Side-chain substitutions in a minibinder against a DinB-like protein

The starting design is a 68-residue minibinder with three helices, and it has no well-defined way of sitting on its target, a DinB-like domain-containing protein from Bacillaceae. All the complexes described here are modeled, and the binding outcomes are predictions drawn from them rather than measurements.

Target sequence: MPTLAIQLENTIHTASQKIILLSNMDVKLTPAKWSKKEILGHLCDSGTVNHKRFVDILTSKESITINGYDQNSWVQAHNYQQSFSSNDILKLWEAINNQIIKLLDNVKNEQWHLTCKLENQNVVTLEWLVTDYIDHMNHHLNQIFTNSKN

Starting binder sequence: SLPPEQMAEDLYQKFKKLYEEGKQSPEDLYDEFKYEMKRLRELFPFSPKQEELAQEYAKKYKKLVDQQ

Computed backbone of the complex, before any changes:
């Protein structure tokens, strides 16, 4: 099994090659439905939030509690639809994840078992949280690559 | 930690509120609900009764979003 850092690297590389070929990133059918561009922007927000979570777990003496964030409010505040080009968002997404990949490459074997507490009070490991980050990323990448109405 | 049935109820109520607010597309909300329910079930081994309850919430939410 490839390491989580390698899995993330492969995911970013493969997805980036596919995203540059898309011509419908800006299409927004209704105000209530995220465009593919906004979905990629949300993945940048997820990367920003989770990068901090991973660093906090790795640098804290005690298990920390992590909280969710208002995803739609973040996408609205950034205005990914109108303030960014698709290429700008893609480059940002790649940069955030390259930073995470390098961080994960430095994680020692015993540190993967460090814990945090979710809002629902469940205790999970760093390994679980990074896995969950990648699963969430793939969930949204599937939305970007699905040939559905926008 | 909360029992799985309470977590499933909380998830349903969160997404029902988002649907009622009307600020997100029902199709997207259903996709997100399915994803979050899958994640919840991966965290815990659900008993048969808890599995039935999770399926009931998924059906209930699908009916709600299909009303559009």
């Amino acid at each position: 099994m490839p390491t989580l850092a390698i899995q993330l690297e492969n995911t970013i590389h493969t997805a980036s090659q596919k995203i540059i070929l898309l011509s419908n990133m800006d299409v927004k059918l209704t105000p209530a439905k995220w465009s593919k561009k906004e979905i990629l922007g949300h993945l940048c927000d997820s990367g920003t939030v989770n990068h901090k979570r991973f660093v906090d777990i790795l640098t804290s003496k005690e298990s920390i509690t992590i909280n969710g964030y208002d995803q739609n409010s973040w996408v609205q505040a950034h205005n990914y639809q109108q303030s960014f080009s698709s290429n700008d968002i893609l480059k940002l997404w790649e940069a955030i994840n390259n930073q995470i990949i390098k961080l994960l490459d430095n994680v020692k074997n015993e540190q993967w078992h460090l814990t945090c507490k979710l809002e629902n009070q469940n205790v999970v490991t760093l390994e679980w949280l990074v896995t969950d980050y990648i699963d969430h990323m793939n969930h949204h990448l599937n939305q970007i690559f699905t040939n559905s109405k926008n | 930690s909360l029992p799985p049935e309470q977590m499933a109820e909380d998830l349903y109520q969160k997404f029902k509120k988002l649907y009622e607010e009307g600020k997100q597309s029902p199709e997207d909300l259903y996709d997100e609900f399915k994803y979050e329910m899958k994640r919840l079930r991966e965290l815990f081994p659900f008993s048969p009764k808890q599995e039935e309850l999770a399926q009931e919430y998924a059906k209930k939410y699908k009916k709600l979003v299909d009303q559009q």

The first mutant combines Glu27Trp and Arg39Ile in the binder's second helix, and it is predicted to stick to the target worse than the starting design. Both substitutions trade a charged side chain for a hydrophobic one. Neither design settles reliably on the target, so contacts cannot explain the decline, and the pair is dropped.

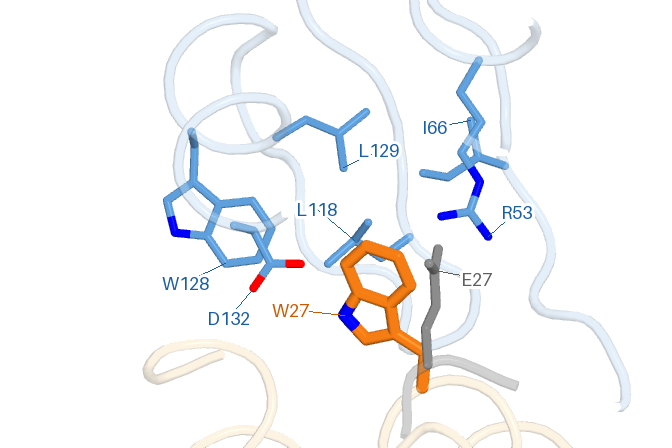
Glu27Trp near target Arg53, Trp128 and Asp132, with the old binder laid onto the new pose, the old side chain gray, the new one orange and target residues blue. Each close-up shows one of several predicted models, with close polar atoms joined by dashes; the text goes by what most predictions agree on, which may be fewer bonds.

Between the starting design and a mutant with Met7Gln in the first helix, the prediction favors neither. A polar amide replaces a greasy side chain, but the binder's placement remains uncertain, and methionine stays.

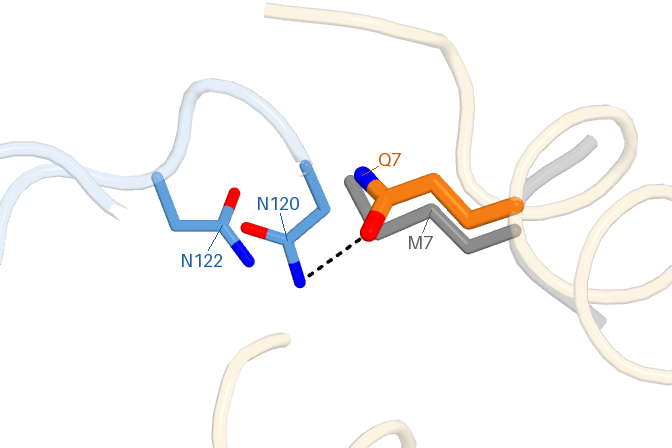
Met7Gln beside target Asn120 and Asn122.

Following Glu42Lys in the second helix, the binder is predicted to bind far more strongly. It now takes up a defined position, with Lys42 forming a salt bridge to target Asp135. Target Asp132 lies a helical turn away, so the old glutamate was probably repelled by an acidic patch that lysine complements. This becomes the best design so far.

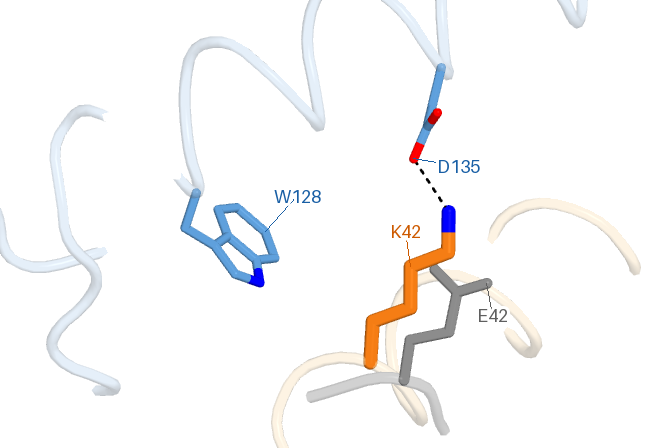
Glu42Lys with target Trp128 and Asp135.

The binder bearing Ser25Asp, in the loop before the second helix, is expected to stick better than the best design so far. Serine only grazes target Ala32, whereas aspartate makes a backbone-to-backbone hydrogen bond with it and rests against target Lys33. A negative charge plausibly helps settle the loop beside that lysine. Asp25 is kept.

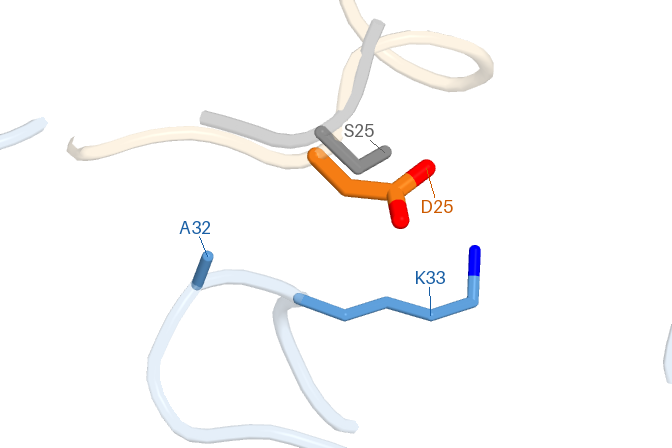
Ser25Asp beside target Ala32 and Lys33.

Of the best design so far and a mutant with Asp25Lys and Asp28Lys, the better predicted binder is the former, by a wide margin. Before the change, binder Asp25 holds the target loop and Asp28, in the second helix, forms a salt bridge with target Lys33. Afterward the binder has no dependable placement, probably because the new lysines repel Lys33. Both aspartates stay.

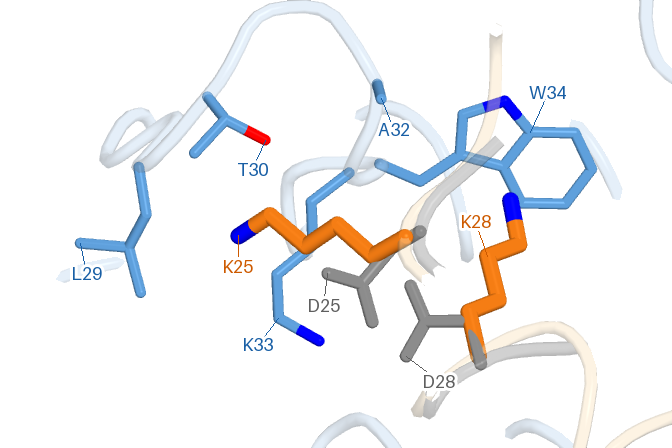
Asp25Lys and Asp28Lys, laid onto the earlier design's pose, near target Ala32, Lys33 and Trp34.

Following Tyr35Ser and Arg39Tyr in the second helix, modeled binding is far weaker. Binder Tyr35 had lain against target His136 and His139 and hydrogen-bonded to the His136 backbone, while Arg39 had paired with target Asp132. With a small serine and an uncharged tyrosine in their places, the binder no longer docks in a defined way. This mutant alone cannot apportion the blame, and it is set aside.

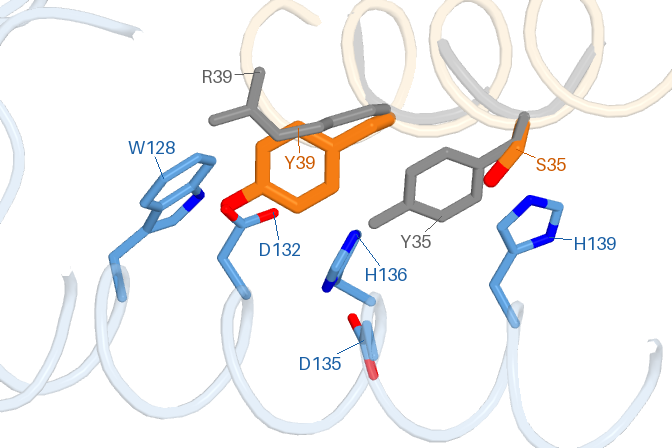
Tyr35Ser and Arg39Tyr, laid onto the earlier design's pose, near target Asp132, His136 and His139.

The binder bearing Met7Val is predicted to stick about as well as the best design so far. Valine leans on target Asn120 just as methionine does, suggesting that this contact does not need a long side chain. The substitution is not adopted.

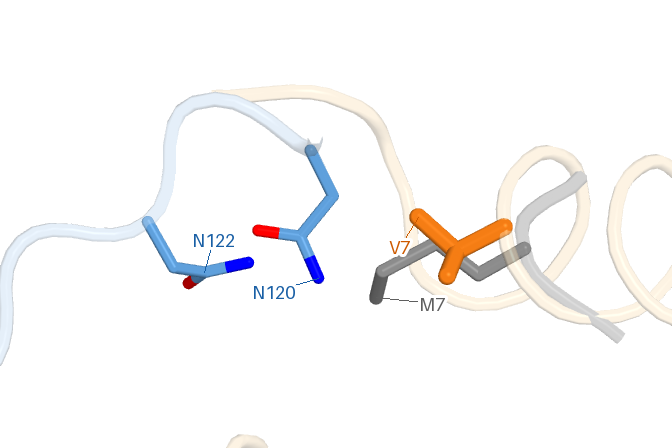
Met7Val beside target Asn120 and Asn122.

Of the best design so far and its Ala58Val mutant, the better predicted binder is the mutant. Neither residue at this third-helix position makes lasting contact with the target, so the interface does not explain the gain. The larger valine may improve the binder's own packing. Val58 is carried forward.

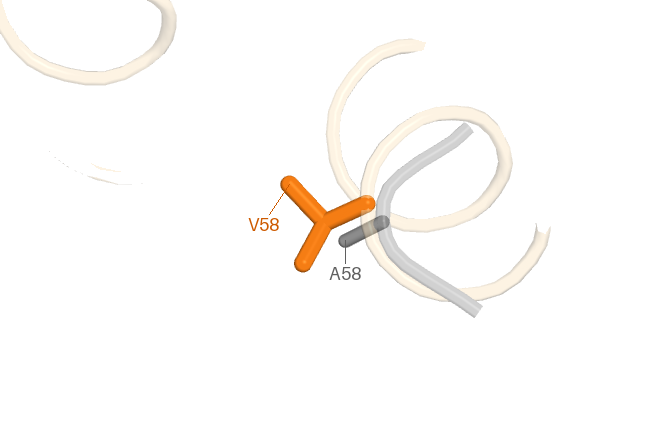
Ala58Val, with no target residue close enough to draw.

Following Tyr35Phe, computed binding is about as strong as before. Removing the hydroxyl costs the hydrogen bond to the backbone of target His136, but the ring still lies against His136 and His139 and now touches Asp135. Binder Gln24 also meets target Asn72. The ring seems to matter more than its hydroxyl, and the best design so far is unchanged.

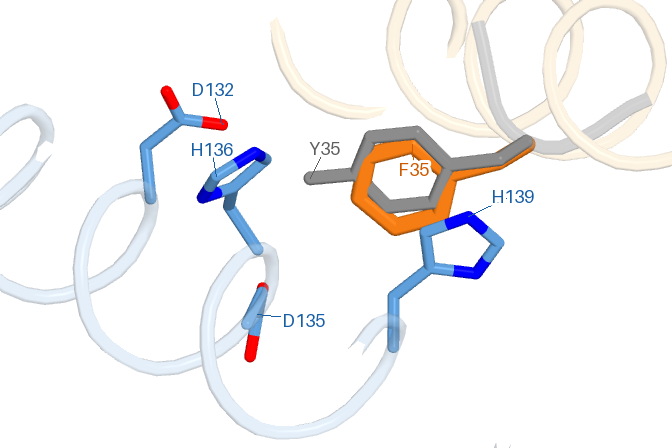
Tyr35Phe with target Asp132, Asp135, His136 and His139.

The binder bearing Leu2Ile, in the N-terminal loop, is expected to hold the target about as well as the best design so far. Either isomer only brushes target Asn120, and binder Ser1 loses its packing against target Asn122 at no evident cost. Leucine stays.

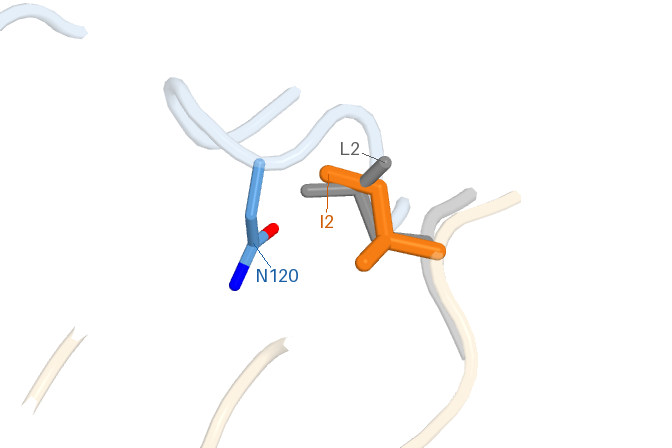
Leu2Ile near target Asn120.

Between the best design so far and its Arg39Val mutant, neither is the clearly better predicted binder. Valine gives up the salt bridge to target Asp132 and rests against target Trp128 instead. Hydrophobic contact may make up for the lost charge pair. Arg39 is retained, though it appears replaceable.

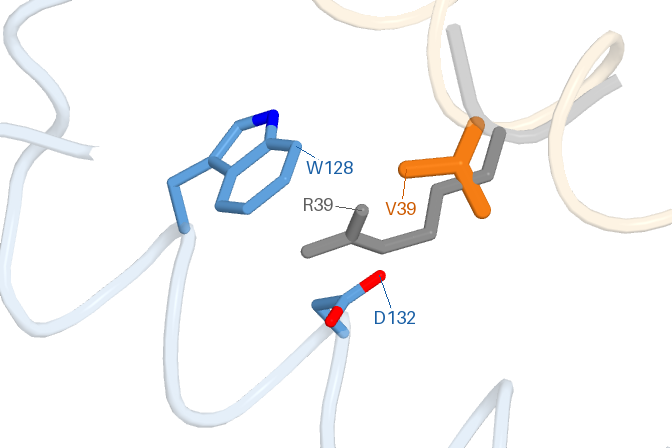
Arg39Val with target Trp128 and Asp132.

Following Lys42Phe, the binder is predicted to bind more weakly. Phenylalanine lies against target Trp128 and Asp135, and its backbone hydrogen-bonds to Trp128, but the salt bridge to Asp135 is gone. Binder Ser1 and Met7 also lose their packing against target Asn122 and Asn120, respectively. Bulk seems a poor replacement for positive charge at this acidic patch, so Lys42 stays.

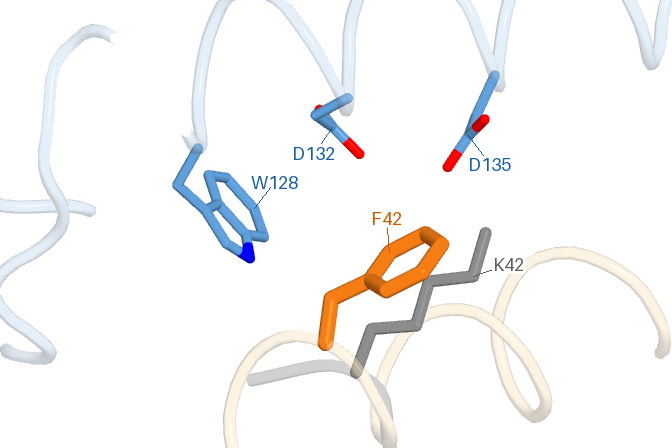
Lys42Phe with target Trp128, Asp132 and Asp135.

The binder bearing both Met7Gln and Tyr35Phe is predicted to stick better than the best design so far. Gln7 keeps methionine's contact with target Asn120 and adds hydrogen bonds to Asn120 and Asn122, as an amide is well suited to do. Phe35 again loses the hydroxyl's hydrogen bond and lies across target Asp135, His136 and His139. Elsewhere, binder Ser1 hydrogen-bonds to target Asn122, binder Leu43 touches the same residue, and binder Arg39 reaches target Trp128.

Each substitution was neutral alone, but Met7Gln was tried in a binder with no settled position. Its hydrogen bonds may pay off only once the binder is anchored, or the two changes may cooperate. Both are carried forward.

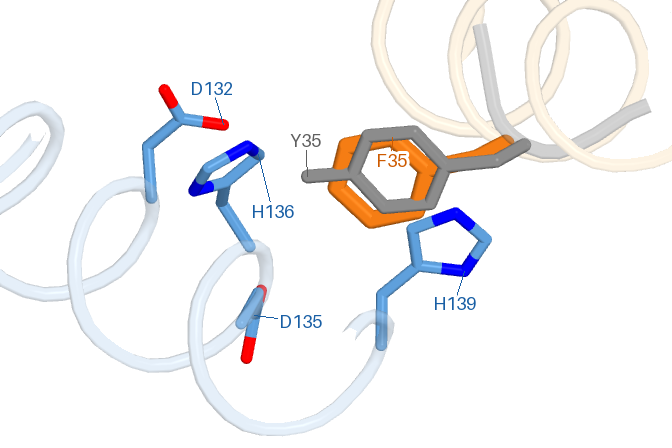
Tyr35Phe in the double mutant, with target Asp132, Asp135, His136 and His139.

Of the best design so far and its Asp25Asn mutant, the prediction favors the former. There, binder Asp25 makes a salt bridge with target Lys33 as well as its backbone hydrogen bond with Ala32. Asparagine loses both while still touching Lys33, and binder Gln7 stops packing against target Asn120. Since the two side chains are nearly the same shape, charge is the likely difference. Asp25 stays.

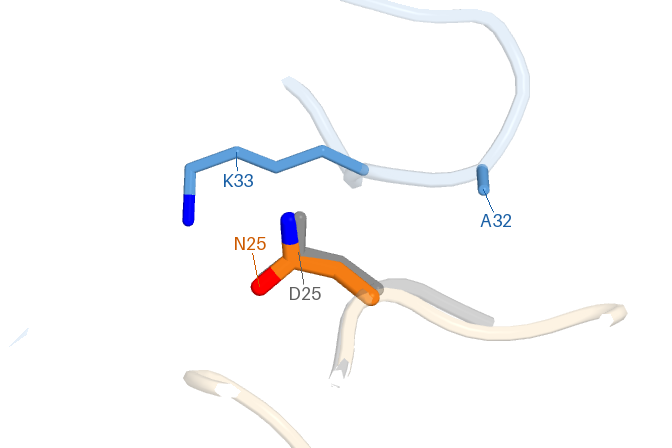
Asp25Asn beside target Ala32 and Lys33.

Following Phe35Thr, predicted binding is much weaker. Where the ring spans target Asp135, His136 and His139, threonine reaches only His139. Binder Asp25 and Glu32 lose their packing against target Lys33 and His139, respectively, although binder Asp31 gains a hydrogen bond to target Gln143. Together with the earlier serine mutant, this suggests that the site needs a broad aromatic surface. Phe35 is retained.

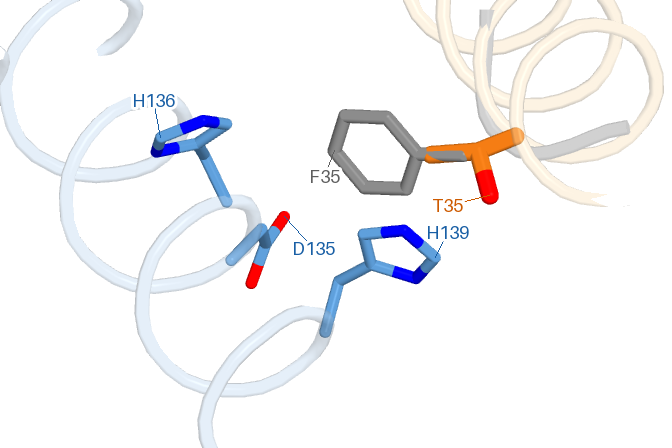
Phe35Thr with target Asp135, His136 and His139.

The binder bearing Leu2Phe and Lys42Leu is expected to stick far worse than the best design so far. Binder position 2 still only skims target Asn120, while Leu42 loses the salt bridge and hardly reaches target Trp128 and Asp135. Binder Ser1, Gln7 and Leu43 lose packing against target Gln121, Asn120 and Leu118, respectively. The missing charge is a likely cause, given Lys42Phe, but Phe2 may contribute. Neither substitution is kept.

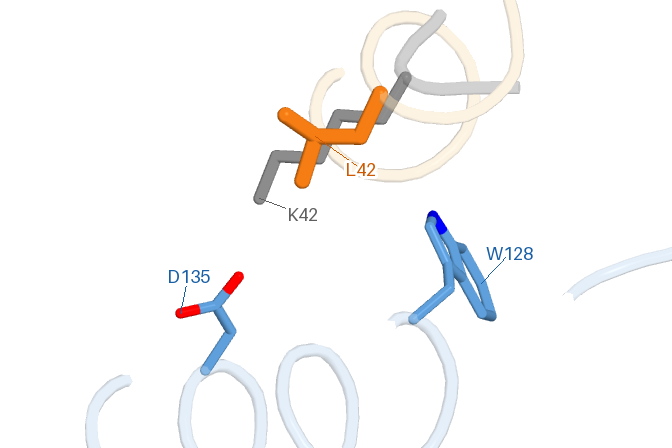
Lys42Leu with target Trp128 and Asp135.

Between the best design so far and a mutant with Leu40Gln in the second helix, the better predicted binder is the former. Leucine lightly touches target Asn120, and glutamine has no lasting target contact. Binder Lys42 gains bonds to target Trp128 and Asp132, but binder Ser1, Arg39 and Leu43 slip from target Gln121, Trp128 and Leu118, respectively. Leucine may support the interface from within the binder, and it stays.

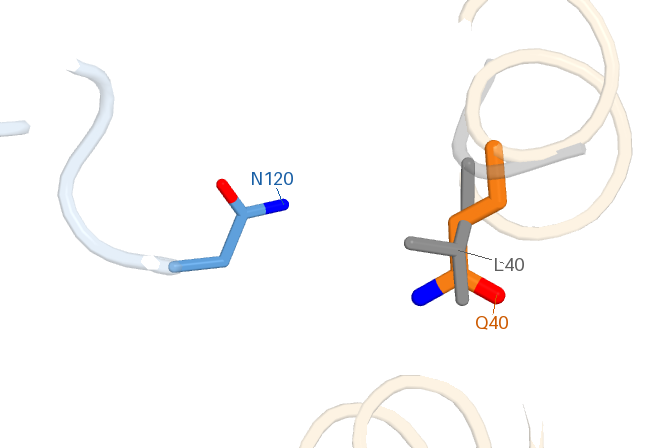
Leu40Gln near target Asn120.

Following Gln50Val in the third helix, the binder is predicted to bind more strongly. Neither side chain stays in touch with the target, so the effect is presumably indirect. New hydrogen bonds appear elsewhere: between the backbones of binder Leu2 and target Asn120, from binder Gln24 to target Asn72, and from the binder's Lys42 backbone to target Trp128. Val50 is kept.

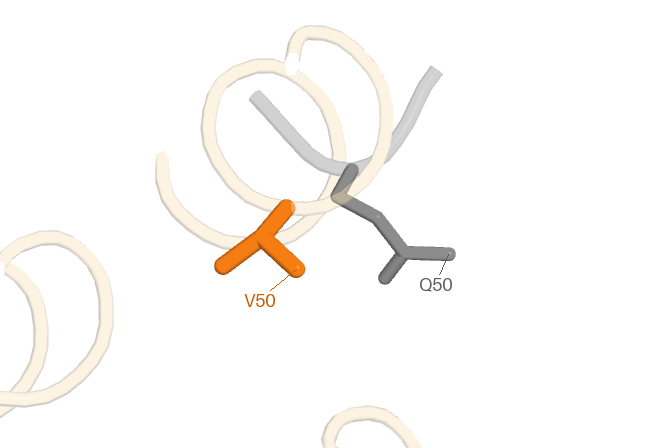
Gln50Val, with no target residue close enough to draw.

The best design overall carries Met7Gln, Ser25Asp, Tyr35Phe, Glu42Lys, Gln50Val and Ala58Val. It is predicted to bind far better than the start, with a confidently modeled interface.

Final binder sequence: SLPPEQQAEDLYQKFKKLYEEGKQDPEDLYDEFKFEMKRLRKLFPFSPKVEELAQEYVKKYKKLVDQQ

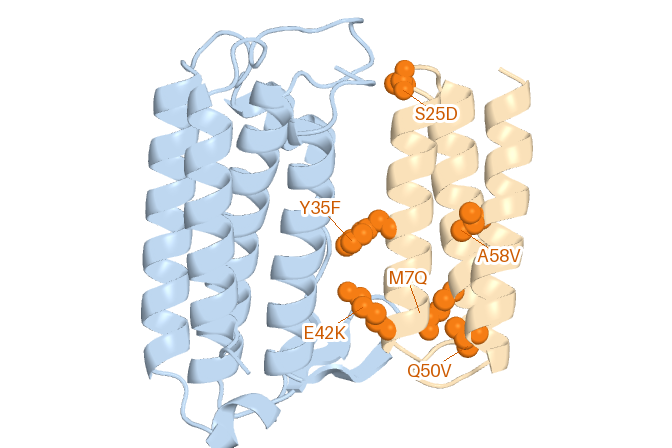
The whole final complex, with the target pale blue, the binder pale orange and the side chains that differ from the start as orange spheres.

Against this target, the predictions favor a binder whose second helix presents an aromatic ring between two oppositely charged regions. At one end, binder Asp25 and Asp28 meet the target loop around Lys33. At the other, binder Lys42 pairs with target Asp132 and Asp135 beside Trp128, while nearby position 39 accepts arginine or valine. In the middle, phenylalanine or tyrosine at binder position 35 covers target His136 and His139, with binder Glu32 hydrogen-bonding to target His139 and Gln143.

The predictions also favor glutamine at binder position 7, alongside Phe35, to meet target Asn120 and Asn122, and hydrophobic residues at positions 40, 50 and 58, which have little or no direct contact. They disfavor removing the negative charge at 25, placing lysines at 25 and 28 together, shrinking the side chain at 35, putting polar glutamine at 40, and leaving an acidic or hydrophobic residue at 42.